# Exploring substitutions in a minibinder against a TIGR03086 family protein

The target was a TIGR03086 family protein: MTAKSRLSEPEVFVLADHALNDVVEQIRDDQWAMEMPPSFATRRTDRRLTLREIVNYHAYDDSWVPDMLAGKTMAEAGVDKFKGDLLGEQPKLRFAEIVAKACAAVTGLDDLDRTVHLSFGEFPARGYLWQTNMFRGLRAHDIAKVIGINFELPEALVQGIWDEISPHAEEWRAIGVFPAAVPVPDDAPLLDRLLGLTGRDPKAL

The starting minibinder was: QSLAELAIEAVILSYRNGVPKEVKQKLADYLAKDGSDETRRALKVVEEYLKVVNDPNVTQEEYERALRKAINKLREVGK

Backbone model:
């Protein structure tokens, strides 16, 4: 078996987006309005967000991916292009369409060093994807726990997130990006080690 | 990795993860441990940023503008 180097940022993005979409597809109609735990709070409000609002936030981030990877500024694309409710009356269908477009743009990306123009700064395309990968796969896990479904992140995705996070996790925790780690044996499955590293109890419900 | 680069990562990841109050507390404490001129300049940038984004009335536009300003200033600190 030929040893494989770590997955690229585009490969992790596609795996994470598919994992999130797989979870969104399992949301029951009566769950969309449920209030999510405080761990889902946004950066500027203390109120609890609904599951619908959380999924719409991810839809917003993904909707920008094709324009950003094309090198457009938000002014060129239209700063209000994706303002408001992106999910509409068929939220699962709309979310799946948005994910498919984002993944297609990522798969078609031929220059990971291309400058992208985010609302808050300029980054290489690989850095843009890295910023989104870190939490998106973990959000799939978190949403699955809250809606009460049996879901595990795919092994390839777990490896990809681990490779992106583990070299930095101690420093990031020291500065507040992650909560306290949950102790996990070094020989535990990689999923359990990733969950513990990021402050999640693998044995919790 | 420089302290300025670490601070840039912190503000970006906290924006993505939605915990700016926790970043203020721990990032400021972490930067304060090193008495270097780079650390003091980075801490000042982070403190200015946090005043904006911890305002409960901050708009999304104001937040993103403050984040952009902070990243640019931290990149200058790290040079």
């Amino acid at each position: 078996m030929t040893a494989k180097s770590r997955l690229s940022e585009p490969e992790v993005f596609v795996l994470a987006d598919h994992a999130l979409n797989d979870v969104v597809e399992q949301i029951r109609d009566d769950q969309w309005a449920m209030e999510m735990p405080p761990s889902f709070a946004t950066r500027r409000t203390d109120r609890r967000l609904t599951l619908r609002e959380i999924v719409n936030y991810h839809a917003y981030d993904d909707s920008w991916v094709p324009d950003m990877l094309a090198g457009k500024t938000m002014a060129e694309a239209g700063v209000d292009k994706f303002k408001g409710d992106l999910l509409g009356e068929q939220p699962k269908l709309r979310f799946a369409e948005i994910v498919a477009k984002a993944c297609a743009a990522v798969t078609g990306l031929d220059d990971l060093d291309r400058t992208v123009h985010l609302s808050f700064g300029e980054f290489p395309a690989r850095g843009y994807l890295w910023q989104t990968n870190m939490f998106r796969g973990l959000r799939a896990h978190d949403i699955a726990k809250v809606i009460g479904i049996n879901f595990e992140l795919p092994e390839a995705l777990v490896q990809g997130i681990w490779d992106e996070i583990s070299p930095h996790a101690e420093e990031w925790r020291a500065i507040g990006v992650f909560p306290a780690a949950v102790p996990v044996p070094d020989d535990a499955p990689l999923l359990d080690r990733l969950l513990g590293l990021t402050g999640r109890d693998p044995k919790a419900l | 990795q420089s302290l300025a680069e670490l601070a840039i990562e912190a503000v970006i990841l906290s924006y993505r993860n939605g915990v700016p109050k926790e970043v203020k507390q721990k990032l400021a404490d972490y930067l304060a441990k090193d008495g270097s001129d780079e650390t003091r300049r980075a801490l000042k940038v982070v403190e200015e940023y946090l005043k904006v984004v911890n305002d409960p009335n901050v708009t999304q536009e104001e937040y993103e503008r403050a984040l952009r300003k902070a990243i640019n200033k931290l990149r200058e600190v790290g040079k």

All structures and binding outcomes here are computational predictions, and none has been measured.

## N17I + K26F + L67Y + R68S

N17I + K26F + L67Y + R68S was predicted to weaken binding severely, leaving the starting design as the incumbent. The variant could not be placed reliably on the target, so its contacts are unknown.

Originally, binder Asn17 had rested on target Phe135, Lys26 on target Ile175 and Gly176, and Leu67 on target Phe120. Binder Arg68 had also met Phe120, while hydrogen-bonding to the target backbone at Leu118 and Ser119 and forming a salt bridge with Glu122. With all of these disturbed together, no single substitution can be blamed.

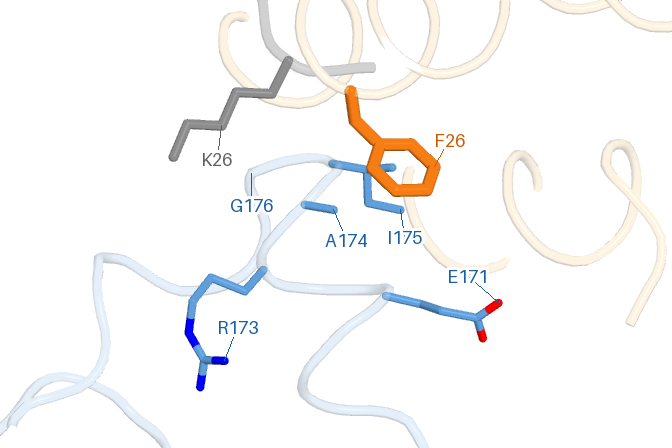
K26F laid onto the earlier pose near target Ile175 and Gly176, with the old side chain gray, the new one orange and target residues blue. These views use one predicted model apiece and draw its polar contacts as dashes; some don't hold up in repeat predictions, and the text doesn't count them.

## Q1L

Q1L left predicted binding unchanged and was not kept. At the binder's N-terminus, glutamine had only grazed target Glu171, whereas leucine settled against target His168. Chain ends are often mobile, which may limit the value of a contact there.

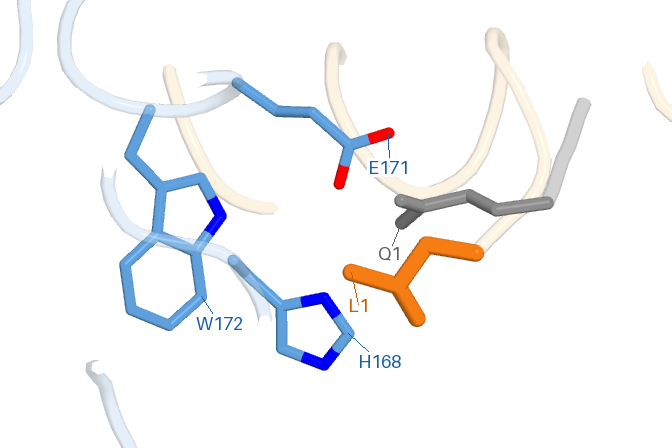
Q1L beside target His168, Glu171 and Trp172.

## V23R

V23R improved predicted binding and became the incumbent. In the binder's second helix, the short valine had scarcely reached target Ile175. Arginine stretched along that target loop, lying against Gly176, Phe178 and Pro179 and hydrogen-bonding to the backbone of Gly176 and Val177.

Arginine suits such a loop because its long stem can cover nonpolar surface while its tip donates hydrogen bonds to carbonyls. That probably outweighed the loss of a salt bridge between binder Lys21 and target Asp46.

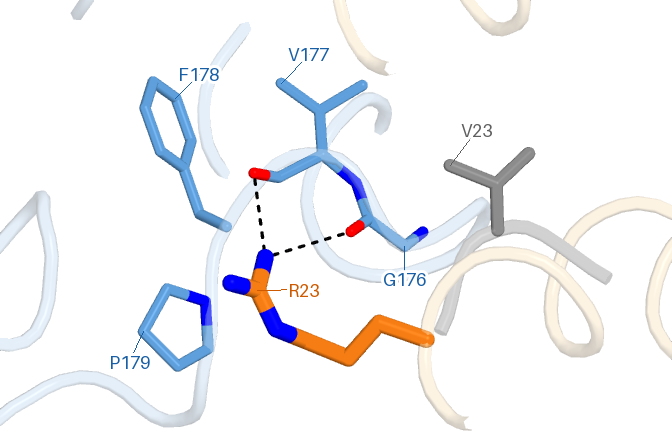
V23R with target Gly176 through Pro179, the earlier binder laid onto the new pose.

## A10R + S14V + T59W + R68Y

A10R + S14V + T59W + R68Y brought a large predicted loss and was discarded. Binder Arg10 gained a salt bridge to target Glu171, while Val14 and Trp59 stayed at the fringe. Binder Tyr68 still met target Phe120 but gave up arginine's backbone hydrogen bonds and salt bridge, and binder Glu9 lost its hydrogen bond to target Trp172. Those missing polar contacts are a plausible cause.

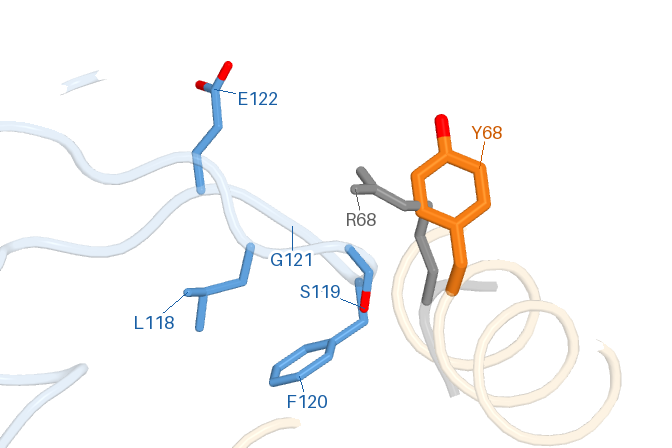
R68Y alongside target Leu118 through Glu122.

## L6K + E9D + Y15W + L67R

L6K + E9D + Y15W + L67R was expected to reduce affinity, so the incumbent stayed. Binder Lys6 paired with target Glu171 but left Ile175, and the shorter Asp9 no longer hydrogen-bonded to target Trp172. Binder Trp15 kept target Phe120 but lost Arg43, while Arg67 made no lasting contact. Putting charges in place of leucines that had covered nonpolar surface may have contributed.

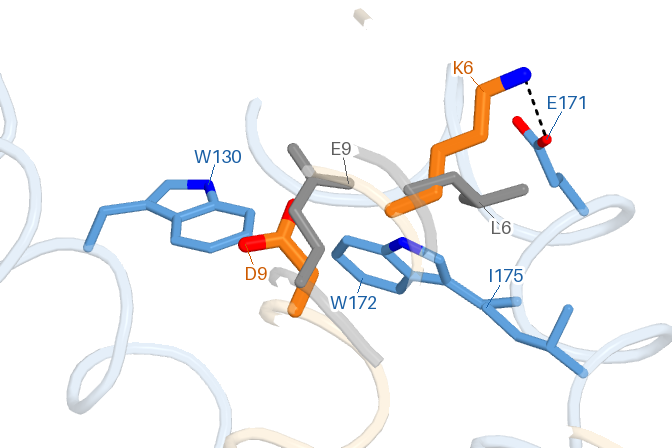
L6K and E9D near target Trp130, Glu171, Trp172 and Ile175.

## Y15D + N17W + V19E + V58W

Y15D + N17W + V19E + V58W underperformed badly in silico and was dropped. Binder Asp15 formed a salt bridge with target Arg43, but both it and binder Arg16 lost touch with target Phe120. Binder Glu19 only skimmed target Val177, where valine had nestled.

Binder Trp17 spread over target Met134, Phe135 and Leu138, and Trp58 stayed against target Arg44. The new contacts apparently could not make up for the lost packing.

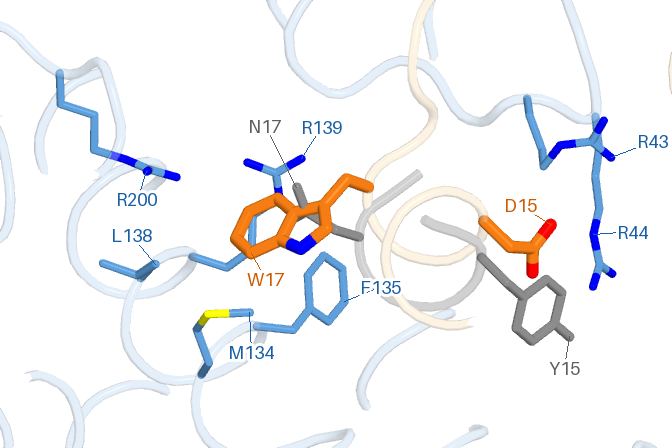
N17W and Y15D with target Arg43, Met134, Phe135 and Leu138.

## E9Q

With E9Q, predicted binding was unchanged, and the incumbent remained. Like glutamate, binder Gln9 lay against target Trp130 and hydrogen-bonded to Trp172. Both side chains have similar reach and can accept a hydrogen bond, so the negative charge seemed dispensable.

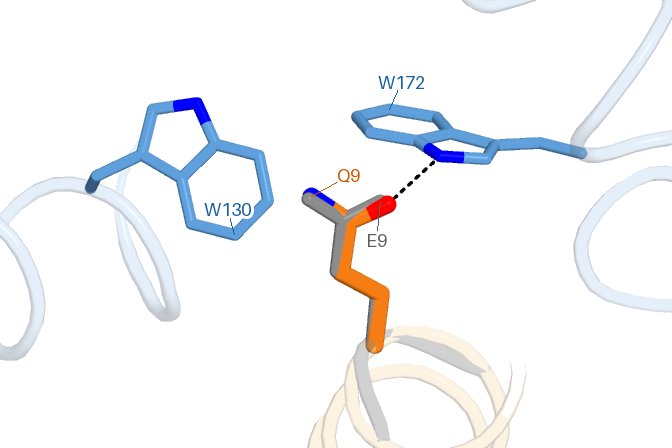
E9Q next to target Trp130 and Trp172.

## E9M + Y15W + N17Q + Y63E

E9M + Y15W + N17Q + Y63E matched the incumbent in silico without replacing it. Binder Met9 traded the hydrogen bond to target Trp172 for nonpolar contact, and Trp15 held target Phe120 but not Arg43. Binder Gln17 added a hydrogen bond to the backbone of target Val177, while Glu63 swapped packing against target Arg43 and Arg44 for a salt bridge to Arg43. Gains and losses may have cancelled.

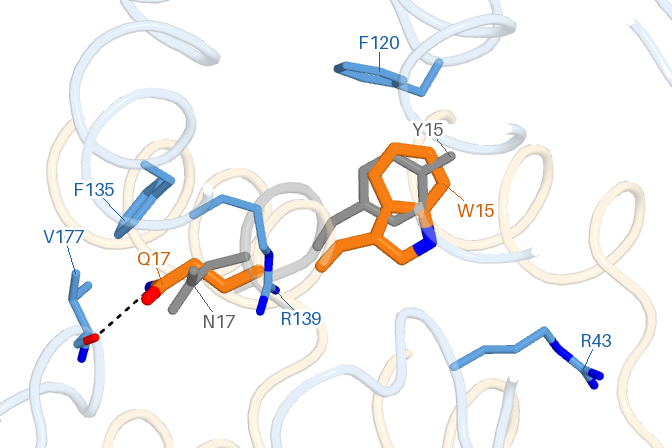
N17Q and Y15W near target Arg43, Phe120, Phe135 and Val177.

## E9Q + A10G + N17L + Q60R

E9Q + A10G + N17L + Q60R was predicted to strengthen binding, and these substitutions joined V23R in the new incumbent. In the binder's fourth helix, Gln60 had leaned on target Arg44. Arg60 instead reached target Tyr57 and Tyr60 and formed a salt bridge with Asp61, despite approaching the like-charged Arg43.

In the first helix, binder Leu17 covered target Met134 as well as Phe135, a nonpolar patch that should suit leucine better than asparagine. Binder Gln9 kept its hydrogen bond, and Gly10 largely withdrew from target Ile175. The contacts point to positions 17 and 60, but neither substitution was tested alone.

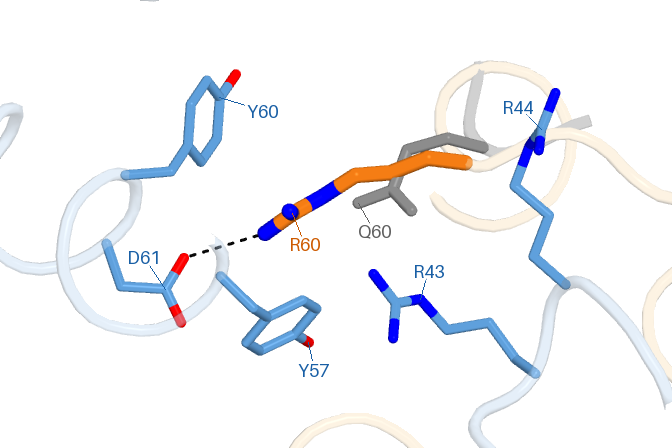
Q60R among target Arg43, Arg44, Tyr57, Tyr60 and Asp61.

## Q9E + D34S + N57D + V58I

Q9E + D34S + N57D + V58I made no appreciable difference to predicted binding and was set aside. Binder position 9 hydrogen-bonded to target Trp172 with or without its charge. The other substitutions lay in binder loops that had little or no contact with the target.

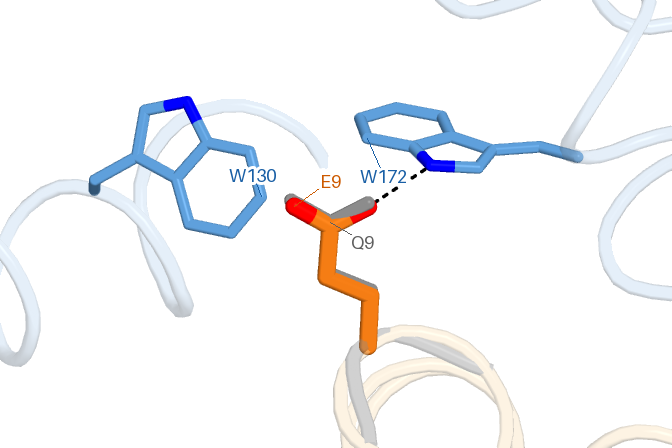
Q9E beside target Trp130 and Trp172.

## K26Q

K26Q was neutral in silico and was not adopted. Binder Gln26 preserved lysine's packing against target Ile175 and Gly176 and added a hydrogen bond to the backbone of Arg173. The positive charge appeared unnecessary, and the extra bond may merely have replaced one with water.

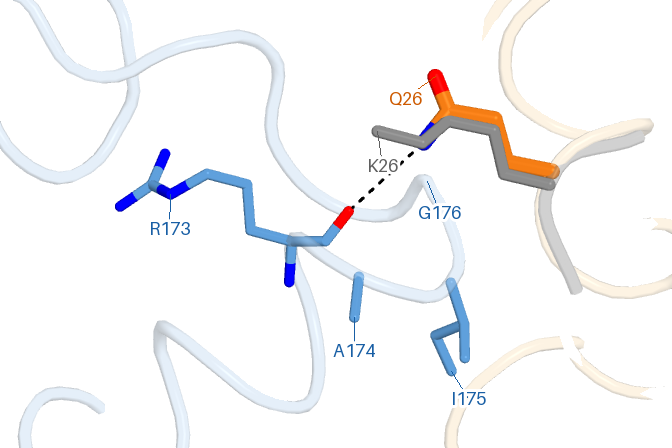
K26Q alongside target Arg173 through Gly176.

## V58I

Expected affinity held steady with V58I, and the incumbent stood. Valine and isoleucine in this binder loop both just brushed target Arg43 and Arg44, so the extra carbon probably had little to cover.

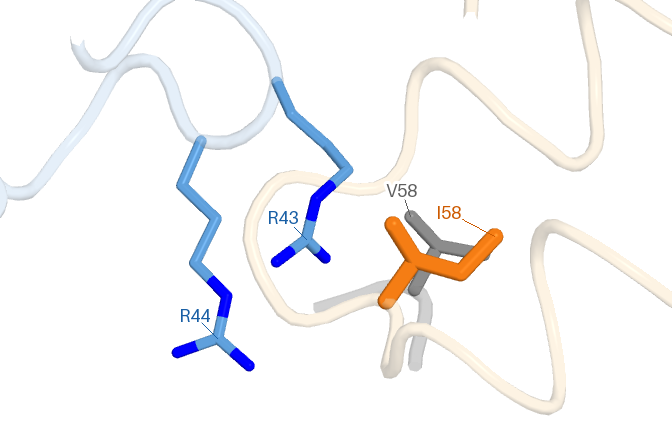
V58I near target Arg43 and Arg44.

## R60W

R60W gave neither a predicted gain nor a loss and was not retained. Binder Trp60 lay against target Arg43, Arg44 and Tyr57, giving up the Asp61 salt bridge and the contact with target Tyr60. The ring's broad surface and relief from repulsion by Arg43 may have compensated.

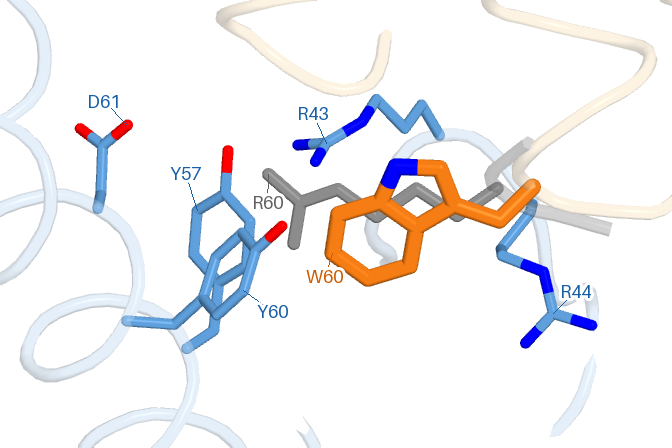
R60W among target Arg43, Arg44, Tyr57, Tyr60 and Asp61.

## I12T + R16Y + K33A + V58I

I12T + R16Y + K33A + V58I left both predicted binding and the incumbent unchanged. The smaller binder Thr12 lost target Phe123, which binder Ile71 picked up. Binder Tyr16 stayed on target Phe120 and exchanged a hydrogen bond to Gln131 for packing against Gln131 and Thr132, apparently an even trade. Binder positions 33 and 58 remained peripheral.

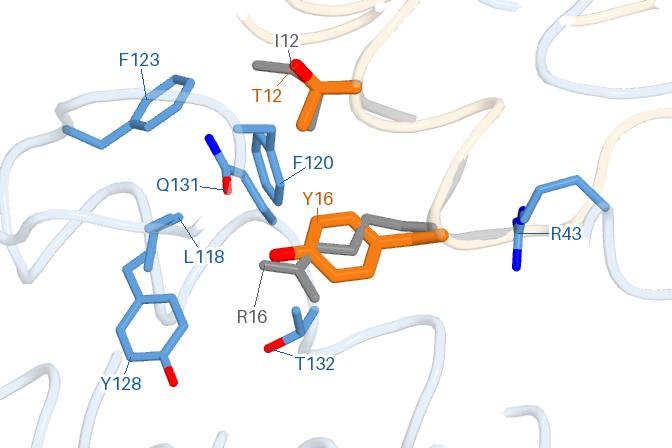
R16Y and I12T with target Phe120, Phe123, Gln131 and Thr132.

## K26S

K26S reduced predicted binding and was rejected. Binder Ser26 lost the contacts with target Ile175 and Gly176 that both lysine and glutamine had made, suggesting that length mattered more than charge. The effects also spread: binder Leu6 left target Ile175, Val19 left target Val177, and Gln9 lost its hydrogen bond to target Trp172, although Leu6 and Gln9 found other contacts.

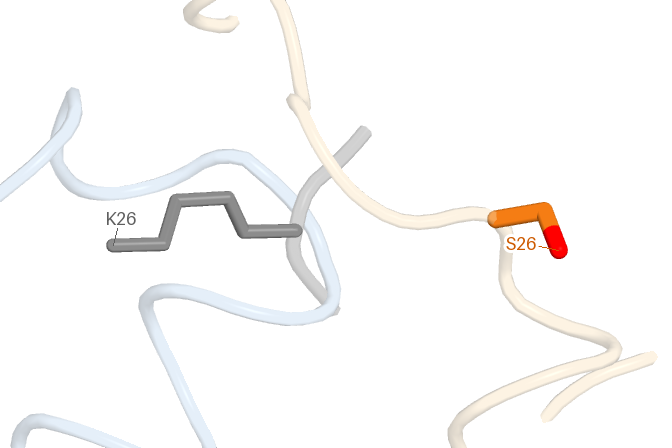
K26S, with the earlier binder laid onto the new pose.

## Q1S + R16W + E47L + V58I

Q1S + R16W + E47L + V58I performed like the incumbent in silico and was not carried forward. Binder Trp16 kept the contact with target Phe120 and the hydrogen bond to Gln131, and also pressed against Asp61 and Thr132. Like arginine, tryptophan combines a flat surface with a hydrogen-bond donor, which may explain the tolerance. Binder Ser1 lost a hydrogen bond to target Glu171, while Leu47 and Ile58 offered little or no contact.

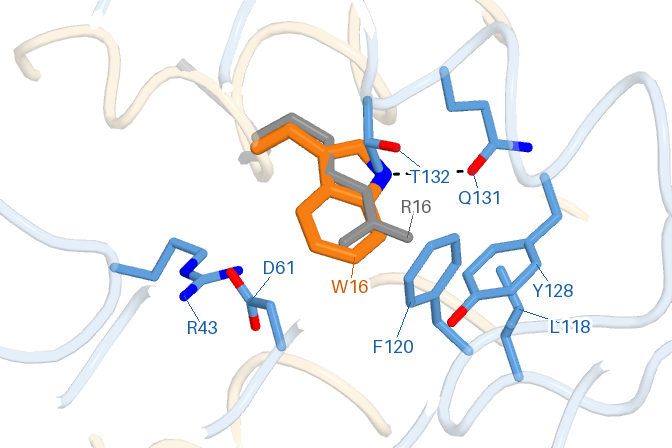
R16W near target Asp61, Phe120, Gln131 and Thr132.

## R16K + R23I + L67R + I71F

R16K + R23I + L67R + I71F was expected to reduce affinity sharply and was discarded. No dependable model of the complex emerged, so only the old contacts offer clues. Binder Arg16, Leu67 and Ile71 had surrounded target Phe120, and Arg23 had gripped the target loop from Gly176 to Pro179. Altering both regions at once may have been too much.

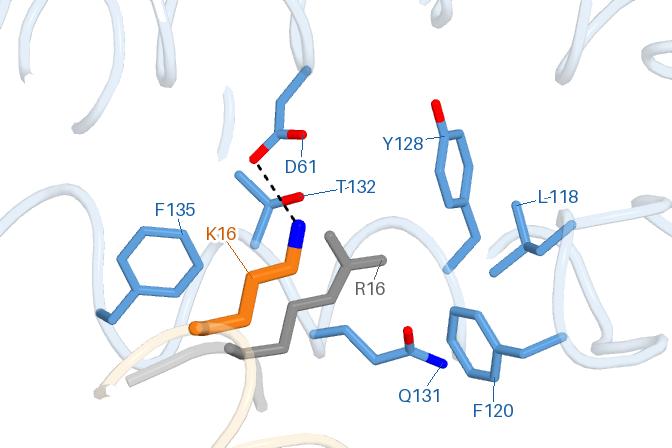
R16K with target Asp61, Phe120, Gln131 and Phe135.

## V11A + G35P + V58I + V77I

Predicted binding was unchanged by V11A + G35P + V58I + V77I, and the incumbent held. Binder positions 11, 35 and 77 had no persistent target contact before or after, and position 58 stayed marginal. Binder Ile71 slipped off target Phe120 at no evident cost.

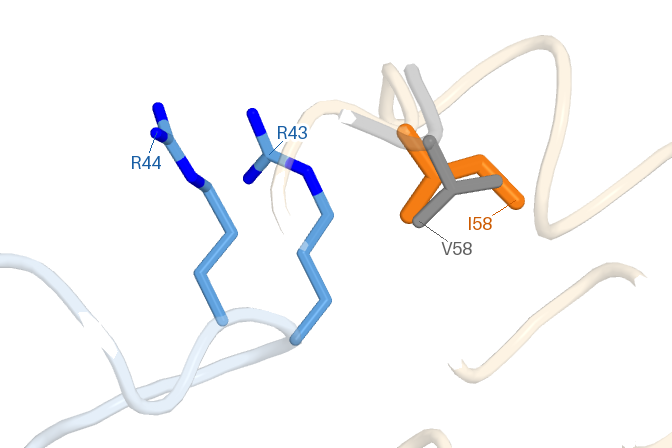
V58I beside target Arg43 and Arg44.

## The resulting design and the target's preferences

The best design carried E9Q + A10G + N17L + V23R + Q60R. Its interface was modelled with confidence, and its predicted binding was far stronger than that of the starting design.

Its sequence was: QSLAELAIQGVILSYRLGVPKERKQKLADYLAKDGSDETRRALKVVEEYLKVVNDPNVTREEYERALRKAINKLREVGK

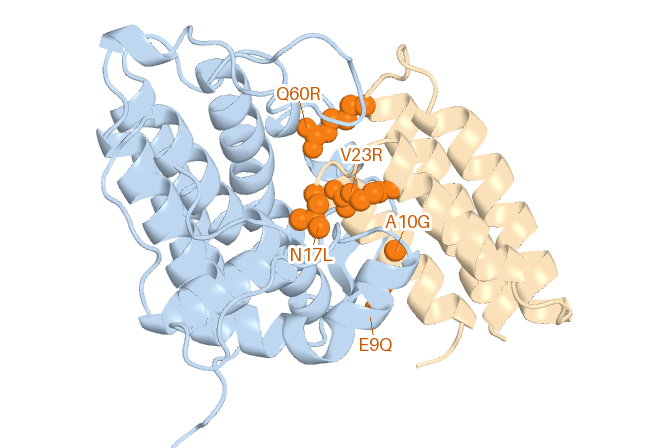
The final complex, with the target pale blue, the binder pale orange and side chains that differ from the start as orange spheres.

The predictions favored a binder that enclosed target Phe120, here using positions 12, 15, 16, 67, 68 and 71. Position 15 suited an aromatic ring, and position 16 accepted arginine, tyrosine or tryptophan. Nonpolar Leu67 looked worth preserving, as did Arg68 with its backbone hydrogen bonds and salt bridge. Every variant that replaced either fared worse, although always alongside other substitutions.

Along the target's stretch from Ile175 to Pro179, the predictions favored reach: arginine at binder position 23 to bond with the backbone, and a long side chain such as lysine or glutamine at 26. Binder Leu6, Val19, Leu27 and Tyr30 supplied the surrounding nonpolar contacts.

Elsewhere, the best design placed leucine at binder position 17 against target Met134 and Phe135. Position 60 took arginine or tryptophan beside target Tyr57, and position 9 tolerated glutamate, glutamine or methionine beside target Trp172.

The predictions argued against shortening binder position 26 and, less directly, against charges at positions 6, 15, 19 and 67. New salt bridges did not rescue variants that gave up established contacts around target Phe120 or Ile175, and substitutions at the fringe offered no predicted gain.